# Designing a minibinder against a CENP-V/GFA domain

A lysine projects from one strand of the target, a CENP-V/GFA domain-containing protein from Gammaproteobacteria, beside a patch of hydrophobic side chains. A 73-residue minibinder was modelled against this surface. Every structure and binding outcome described here was computed, and none was measured.

Target sequence: MRNIKGSCICGSAKYEVTGSVKKVVNCHCTLCRKMNGSAFSTYAIVLNTDFKLLNGYLTSHQVSLNASKHFCGSCGTPIFNTNPKLEGLVILHFGSLDSALELTPDINIYCDSKLNWVHNVADFLSLPQGVPSN

Starting binder sequence: QSREELEAKLRSLEEKNHQLFLRYMGNAPHDAEAGENGEEVNEEEEKEAFDKFIKEMDELEEAMDELRALLAA

Predicted starting complex, target first:
């Protein structure tokens, strides 16, 4: 299978990508931290011409001059961001991918605002499942 | 060429790839404030810039893939 697939958590929004991922980026900027509710955001950047929304519809919200977020209208899962000055690109939320999960980030950007503890994530107590009972 | 020389060339191409990407994306930062980038986008010029960016990126990726194949042998 050559196509990359992704979806929202409720299953109503589904997409495919027929080309390769051009870059995987971790963004540590404050805007991405706040708008995604996450310590940092991982994006898989693809060509717009390779992206196709197969099912569902997305709601959008402009979060800055050069950024709009697009998310499932039914469940709120973030799917991708767009930049009006980079219309040839679709900036997928890595977390919405169902395949190509072996990809790893190529670059960290906005590291001046990166949270210190991100460096130490692998050192924290790790459980293979949720918090055990009793 | 030695393994060390191939690895150095690959690292140099990876840096060029990163700089090409940063240069293209950096002209439209996602956290831009209103009014800082108020010039109207010329659609023909933007398409030409994008096509050039993609061509250059594809050429770098092909060269890097060739080096990666040599290093994996």
């Amino acid at each position: 299978m050559r196509n990359i697939k992704g979806s929202c958590i409720c299953g109503s929004a589904k997409y495919e990508v027929t080309g390769s991922v051009k870059k995987v980026v971790n963004c540590h900027c404050t805007l991405c931290r706040k708008m995604n509710g996450s310590a940092f955001s991982t994006y898989a950047i693809v060509l717009n011409t390779d992206f196709k929304l197969l099912n569902g519809y997305l709601t959008s919200h402009q979060v800055s001059l050069n950024a709009s977020k697009h998310f499932c209208g039914s469940c709120g899962t973030p799917i991708f961001n767009t930049n009006p000055k980079l219309e040839g690109l679709v900036i997928l939320h890595f977390g919405s991918l169902d395949s190509a999960l072996e990809l790893t980030p190529d670059i960290n950007i906005y590291c001046d605002s990166k949270l210190n503890w991100v460096h130490n994530v692998a050192d924290f107590l790790s459980l293979p499942q949720g918090v055990p009972s009793n | 060429q030695s393994r060390e020389e191939l690895e150095a060339k690959l690292r140099s191409l990876e840096e060029k790839n990163h700089q090409l990407f940063l240069r293209y994306m950096g002209n439209a930062p996602h956290d831009a404030e209103a009014g800082e980038n108020g010039e109207e986008v010329n659609e023909e010029e933007e398409k030409e810039a994008f096509d050039k960016f993609i061509k250059e990126m594809d050429e770098l990726e092909e060269a890097m893939d060739e080096l990666r194949a040599l290093l994996a042998a």

In the starting model, the binder's first helix placed Asn17 against target Lys23, and Phe21 against target Lys23, Val25 and Ile45. The following loop reached target Tyr110 through binder His30 and Asp31. From the second helix, binder Phe50 and Ile54 rested on target Leu47, and binder Asp58 formed a salt bridge with target Lys22.

At each step, a script introduced mutations into the baseline, the best design up to that point. All mutations were in the binder.

## Step 1: Ala28Ser and Glu33Ala

Ala28Ser with Glu33Ala was annotated as affinity-reducing in the prediction. Ala28, late in the first helix, had lain against target Lys85 and Leu86, with a backbone hydrogen bond to Asn83. Binder Glu33, in the loop, had only grazed target Leu65. The variant could not be placed reliably, so the cause remained unclear, and the baseline stood.

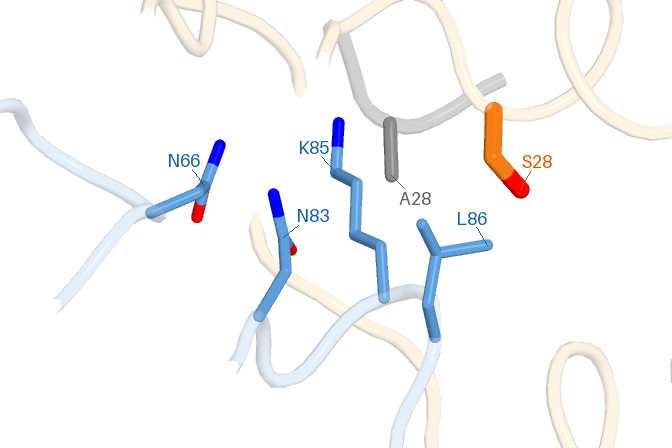
Ala28Ser near target Asn83, Lys85 and Leu86, with the old side chain gray, the new one orange and target residues blue. In every panel, a dashed line is a polar contact in that particular model; the text follows the consensus of the predictions, so the two can differ.

## Step 2: Phe21Met, Tyr24Met and Asn37Glu

Binding was evaluated for Phe21Met, Tyr24Met and Asn37Glu, which together were predicted to hurt it severely. Two aromatic rings left the first helix, including Tyr24, which had covered target Leu86 and Leu89. Binder Asn37, in the loop, had been peripheral. No dependable pose emerged, perhaps because flexible methionines could not replace the rings' broad surfaces. The variant was discarded.

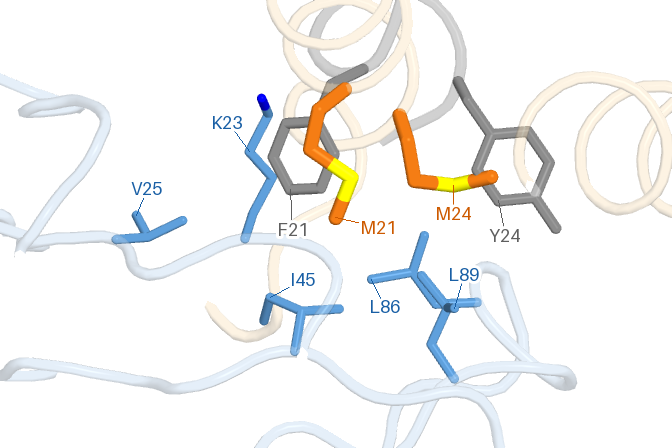
Phe21Met and Tyr24Met beside target Lys23, Val25, Ile45, Leu86 and Leu89.

## Step 3: Tyr24Asp and Ala34Leu

As far as predicted binding went, Tyr24Asp with Ala34Leu was highly detrimental. Aspartate put a charge where the ring had met two target leucines, a plausible penalty, while leucine enlarged a loop residue that had just brushed target Leu65. The complex was too uncertain to distinguish these effects, and neither mutation was kept.

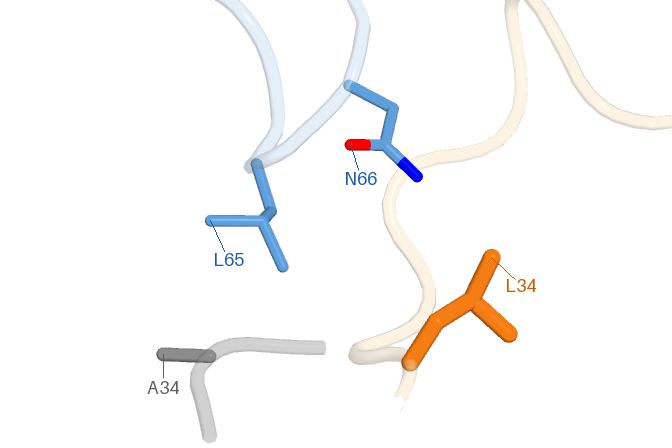
Ala34Leu near target Leu65 and Asn66, with the variant superimposed on the earlier pose.

## Step 4: Glu14Arg, Asn17Thr and His18Thr

Engineered into the baseline, Glu14Arg, Asn17Thr and His18Thr tightened predicted binding. All three first-helix positions now hydrogen-bonded to target Lys23. Arg14 used its backbone, where glutamate had made no steady contact; Thr17 preserved the asparagine's interaction; and Thr18 replaced a histidine that had leaned on target Asp106.

Oxygen acceptors suit a lysine's amino group, and this cluster may have outweighed the loss of backbone bonds from binder Ala28 and Pro29. The three mutations were carried forward together.

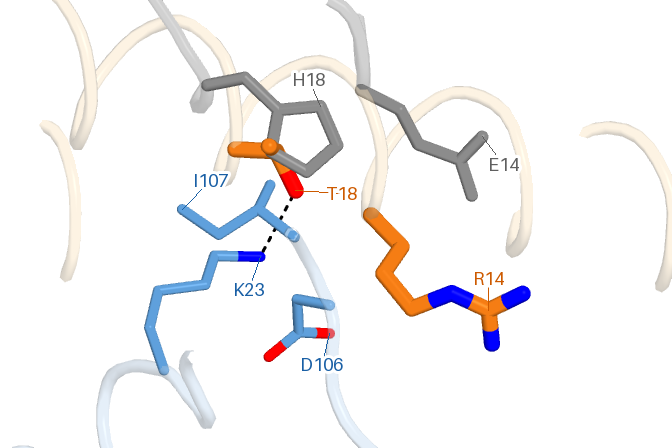
His18Thr and Glu14Arg with target Lys23, Asp106 and Ile107.

## Step 5: Pro29Leu and Val41Pro

The computed annotation for Pro29Leu with Val41Pro was affinity-enhancing. Leu29, ending the first helix, made only glancing contact, as proline had, and Pro41 in the loop gave up valine's packing on target Lys85. However, the pose shifted: binder His30 left target Tyr110, while binder Arg14 gained hydrogen bonds to target Thr104 and the backbone of Pro105. Moving a proline may have helped indirectly by changing the backbone's shape. The pair joined the baseline.

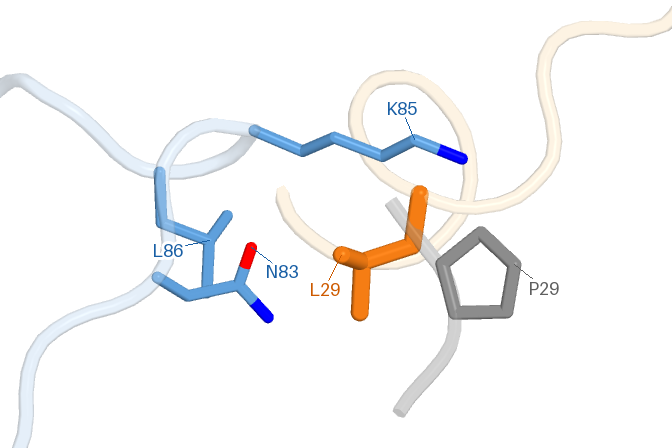
Pro29Leu beside target Asn83, Lys85 and Leu86.

## Step 6: Phe21Tyr and Leu22Met

When binding was evaluated for Phe21Tyr and Leu22Met, the pair was predicted to hurt it. Both side chains actually touched more of the target, Tyr21 adding Lys22 and Leu89, and Met22 adding Val25 to leucine's contact with Ile107. But the binder moved, and its Arg14 lost the bonds to target Thr104 and Pro105. The extra packing apparently did not compensate, and the baseline was retained.

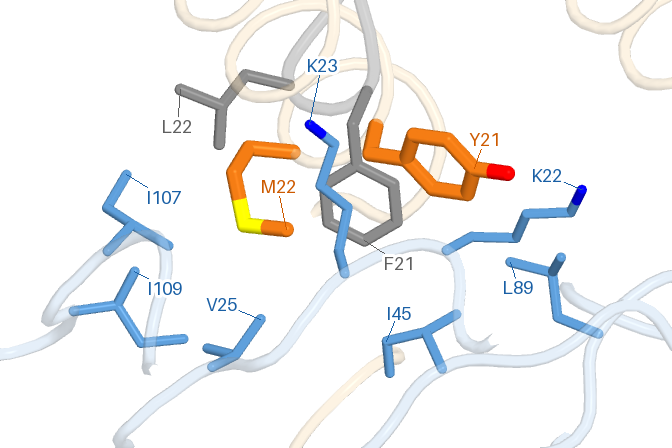
Phe21Tyr and Leu22Met among target Lys22, Lys23, Val25, Ile45, Leu89 and Ile107.

## Step 7: Arg14Met and Ala28Arg

For modelled binding, Arg14Met with Ala28Arg was detrimental. Arg14 had combined its hydrogen bonds with a salt bridge to target Asp106. Methionine, lacking both charge and side-chain donors, merely skimmed that region. Binder Arg28 settled on target Leu86, but this probably counted for less than the lost polar network. Both mutations were dropped.

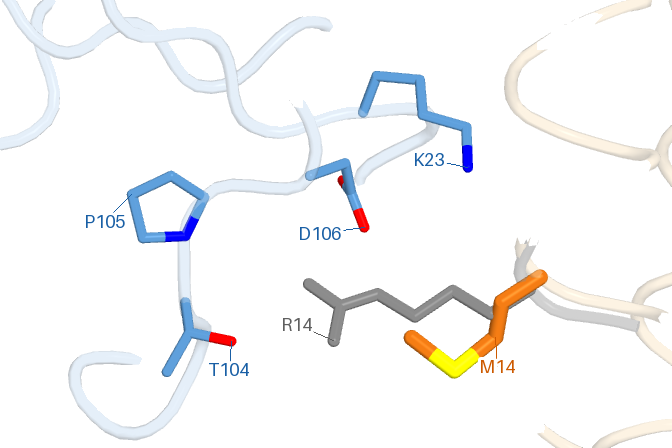
Arg14Met facing target Lys23, Thr104, Pro105 and Asp106.

## Step 8: Thr17Val and Thr18Ile

Introduced into the baseline, Thr17Val and Thr18Ile greatly loosened predicted binding. Both threonines had hydrogen-bonded to target Lys23, and Thr18 had also packed on target Ile107. Valine and isoleucine kept the branched shape but removed the hydroxyls, which may explain why no convincing pose was found. The threonines stayed.

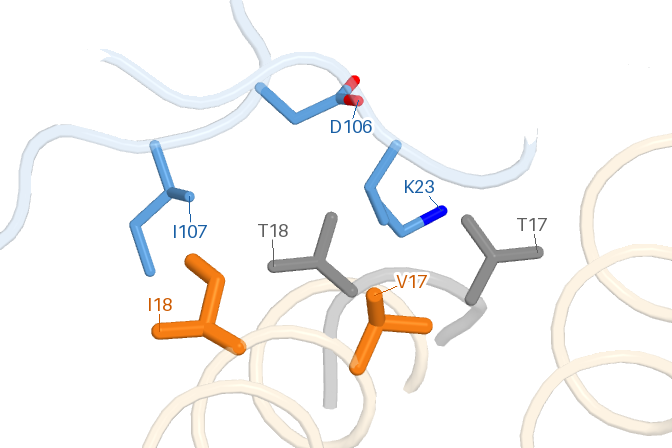
Thr18Ile and Thr17Val near target Lys23, Asp106 and Ile107.

## Step 9: Arg14Pro and Phe21Glu

Arg14Pro with Phe21Glu was annotated as strongly affinity-reducing in the model. Proline removed the partner of target Asp106 and risked distorting the helix, while glutamate brought charge to a position that had packed on target Ile45. Either could account for the lack of a reliable complex, and the variant was set aside.

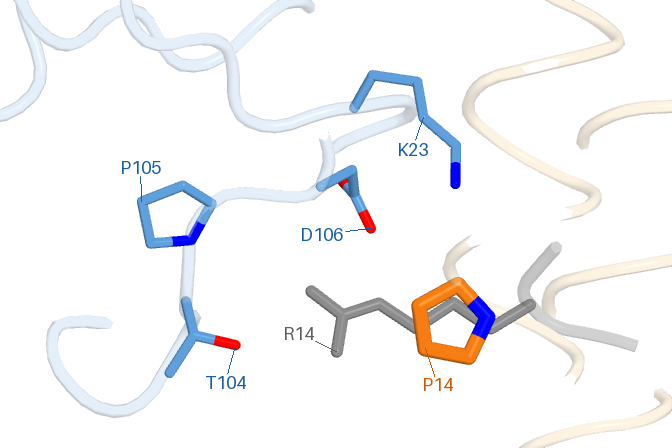
Arg14Pro near target Thr104, Pro105 and Asp106, with the variant overlaid on the earlier pose.

## Step 10: Ala28Tyr and Phe50Gln

Evaluation of Ala28Tyr with Phe50Gln predicted great harm to binding. Tyr28 packed against target Lys85 and Leu86 more fully than alanine had. On the second helix, however, Gln50 exchanged the ring's packing on target Leu47, Gly88 and Leu89 for a hydrogen bond to the Gly88 backbone. That was probably a poor trade on a nonpolar surface, and the baseline was unchanged.

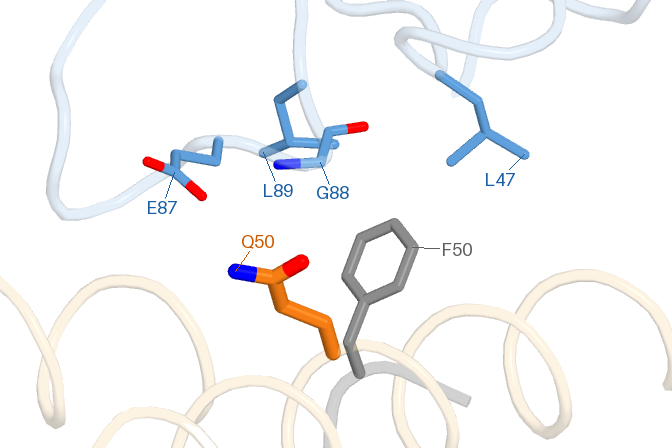
Phe50Gln beside target Leu47, Gly88 and Leu89.

## Step 11: Phe21Tyr and Leu22Val

In terms of expected binding, Phe21Tyr with Leu22Val was very detrimental. Tyr21 still lay on target Lys23 and Ile45 and also met Val25, but the shorter Val22 scarcely reached target Ile107. Binder Met57 also lost touch with target Lys22. The result was worse than with methionine at position 22 in step 6, suggesting that reach mattered there. Neither mutation was adopted.

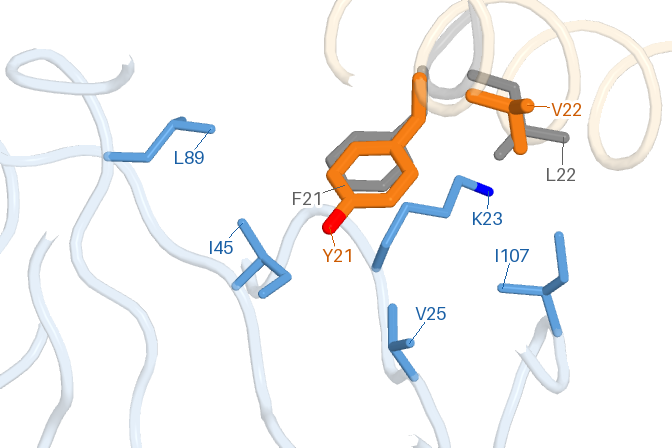
Phe21Tyr and Leu22Val with target Lys23, Val25, Ile45 and Ile107.

## Step 12: Thr17Ala, Leu22Ser and Tyr24Gln

Built into the baseline, Thr17Ala, Leu22Ser and Tyr24Gln loosened computed binding drastically. Together they removed a hydroxyl serving target Lys23, the leucine covering target Ile107, and a ring by then only lightly touching target Leu86 and Leu89. With no trustworthy pose, the losses could not be separated. All three were rejected.

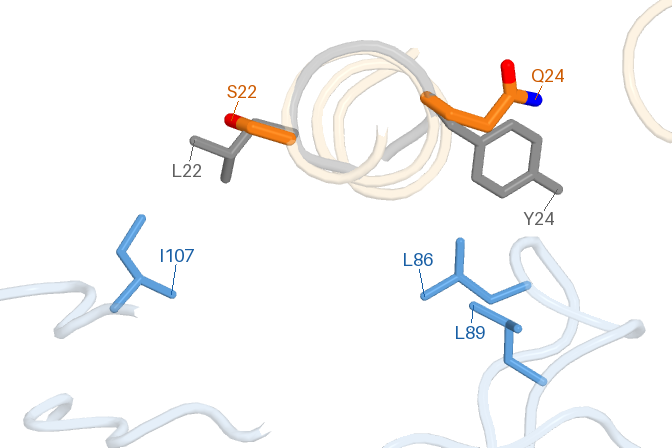
Tyr24Gln and Leu22Ser near target Leu86, Leu89 and Ile107, with the variant superimposed on the earlier pose.

## Step 13: Thr17Val and Met25Arg

The predicted annotation for Thr17Val with Met25Arg was sharply affinity-reducing. Valine again could not hydrogen-bond to target Lys23. Arginine replaced a first-helix methionine that had rested on target Leu86, bringing positive charge near target Lys85. Both were plausible liabilities, although the binder's placement was too doubtful to confirm either. The baseline held.

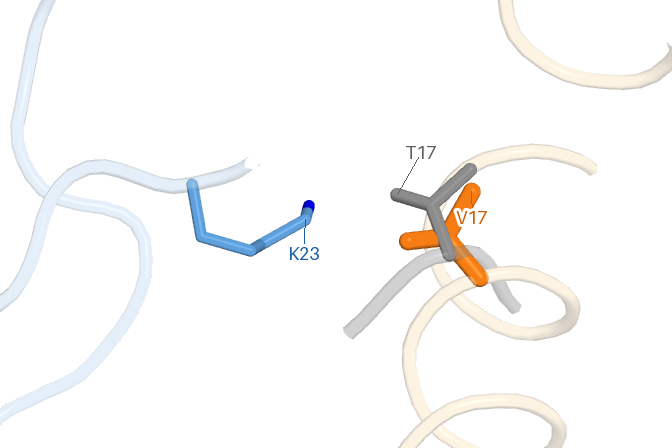
Thr17Val beside target Lys23, with the variant overlaid on the earlier pose.

## Step 14: Phe21Tyr and Phe50Tyr

Binding was evaluated for Phe21Tyr and Phe50Tyr, which were predicted to hurt it badly. Each added only a hydroxyl, yet the pose shifted. Tyr21 spread onto target Lys22 and Leu89, Tyr50 kept target Gly88 but lost Leu47 and Leu89, and binder Arg14 parted from target Thr104 and Pro105. As with glutamine, a polar group seemed ill suited to position 50. The phenylalanines were retained.

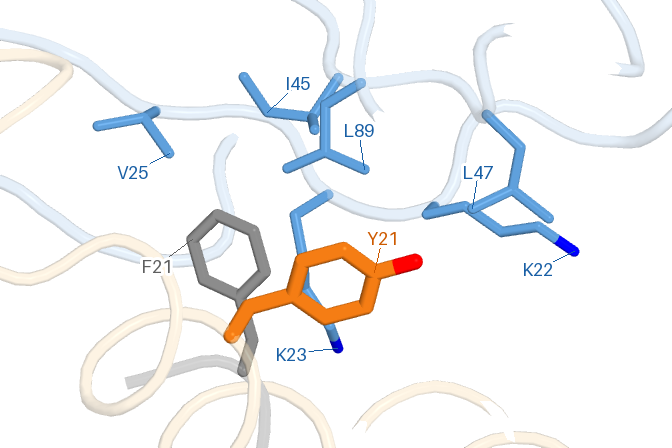
Phe21Tyr among target Lys22, Lys23, Val25, Ile45 and Leu89.

## Step 15: Thr17Asn and Phe21Met

As far as the binding prediction went, Thr17Asn with Phe21Met was markedly detrimental. Asn17 still hydrogen-bonded to target Lys23, but Met21 packed on that lysine alone and no longer reached target Ile45. Binder Arg14 again lost target Thr104 and Pro105. The ring may therefore have helped position the whole helix. The variant was not kept.

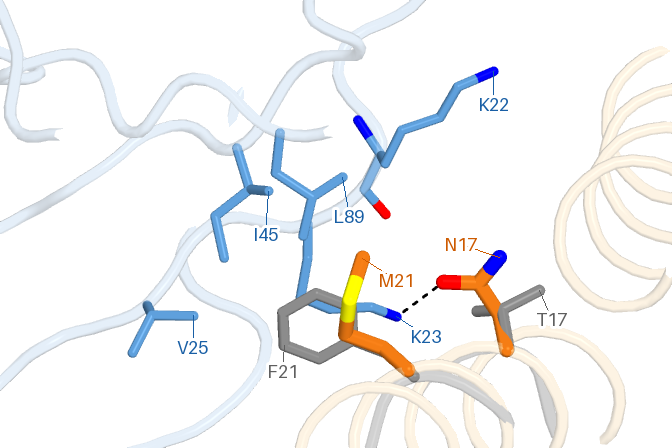
Phe21Met and Thr17Asn near target Lys23, Val25 and Ile45.

## Step 16: Leu20Val and Glu39Lys

Engineered into the baseline, Leu20Val and Glu39Lys tightened modelled binding. Neither position 20, in the first helix, nor position 39, in the loop, touched the target steadily before or after. Elsewhere, binder Arg14 regained its backbone bond to target Lys23, and binder Phe21 reached target Ile107. The benefit was presumably indirect, and both mutations were carried forward.

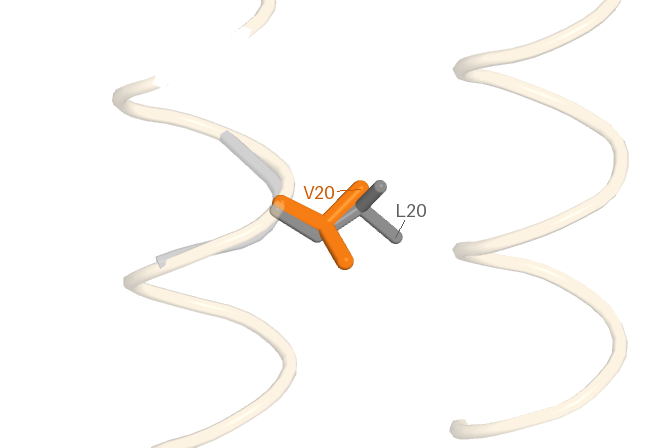
Leu20Val, with no target residue close enough to be drawn.

## Step 17: Arg14Tyr and Phe21Leu

Arg14Tyr with Phe21Leu was annotated as strongly affinity-reducing by prediction. Tyr14 offered a hydrogen bond to target Asp106 in place of the salt bridge and wider network. Leu21 kept target Lys23 but abandoned Val25, Ile45 and Ile107, so hydrophobicity alone seemed insufficient there. The baseline remained.

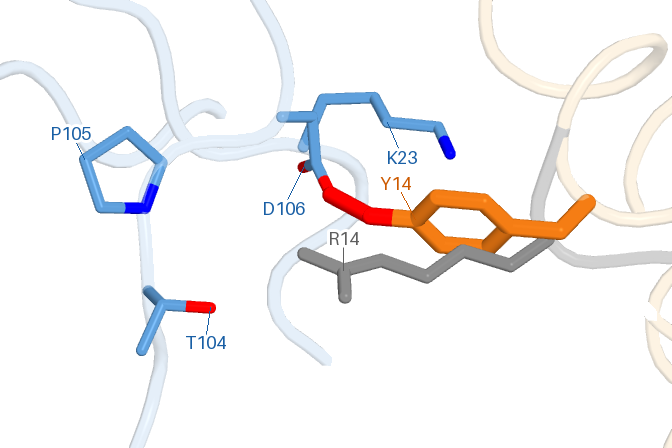
Arg14Tyr facing target Lys23, Thr104, Pro105 and Asp106.

## Step 18: Arg14Gln and Phe53Ala

On evaluation, Arg14Gln with Phe53Ala was expected to hurt binding. Glutamine hydrogen-bonded to target Asp106 but lacked arginine's charge and reach. Phe53, on the second helix, had only brushed target Leu89, although its removal may have disturbed the binder's own packing. Binder Phe21 also lost target Val25 and Ile107. The pair was discarded.

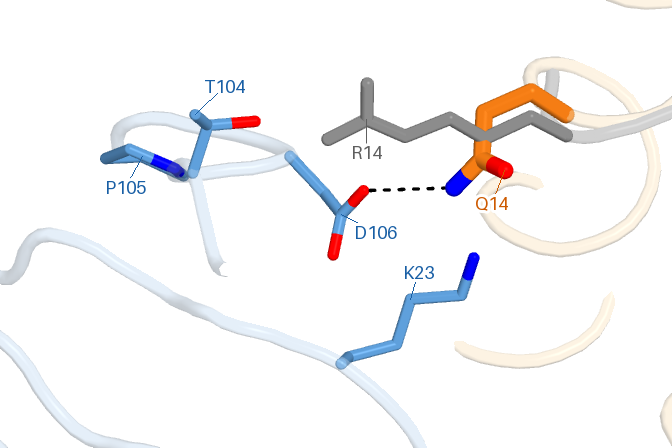
Arg14Gln with target Lys23, Thr104, Pro105 and Asp106.

## Step 19: Asp31Pro and Glu46Lys

As far as predicted binding went, Asp31Pro with Glu46Lys was beneficial. Asp31 no longer had a steady target partner, and proline just grazed target Lys85. Position 46, on the second helix, stayed out of contact. Proline may have stiffened the loop, but the contacts did not explain the gain. Both mutations were kept.

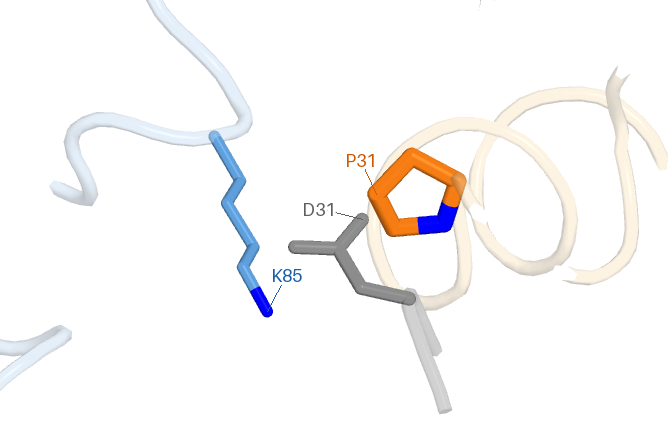
Asp31Pro near target Lys85.

## The resulting design

The design from step 19 was the best overall, with a confidently modelled interface and far better predicted binding than the start. It carried Glu14Arg, Asn17Thr, His18Thr, Leu20Val, Pro29Leu, Asp31Pro, Glu39Lys, Val41Pro and Glu46Lys.

Final binder sequence: QSREELEAKLRSLREKTTQVFLRYMGNALHPAEAGENGKEPNEEEKKEAFDKFIKEMDELEEAMDELRALLAA

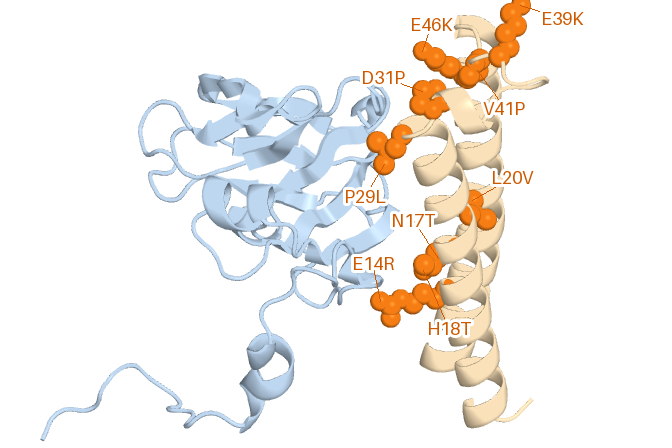
The final complex, with the target pale blue, the binder pale orange and side chains that differ from the start as orange spheres.

## What the target wants from a binder

Because mutations always came in groups, preferences at single positions remained inferences. The predictions favored hydrogen-bond acceptors around target Lys23, supplied by binder Thr17, Thr18 and the backbone of Arg14. They also favored arginine's long, charged side chain for target Thr104, Pro105 and Asp106, despite its proximity to the like-charged Lys23.

The nonpolar surface was best served by binder Phe21 over target Val25, Ile45 and Ile107, with binder Leu22 also on Ile107. Binder Met25 and Leu29 covered target Leu86, Phe50 lay on target Gly88 and Leu89, and Ile54 met target Leu47. At target Lys22, the favored design combined packing from binder Met57 with salt bridges from Asp58 and Glu61.

The predictions argued against removing the threonine hydroxyls, replacing Arg14 with a neutral residue, shortening Leu22, or substituting Phe21 or Phe50, even with tyrosine. Favorable changes also arose in the loop and away from the interface, but added packing did not pay when it came at the expense of the arginine's hydrogen bonds.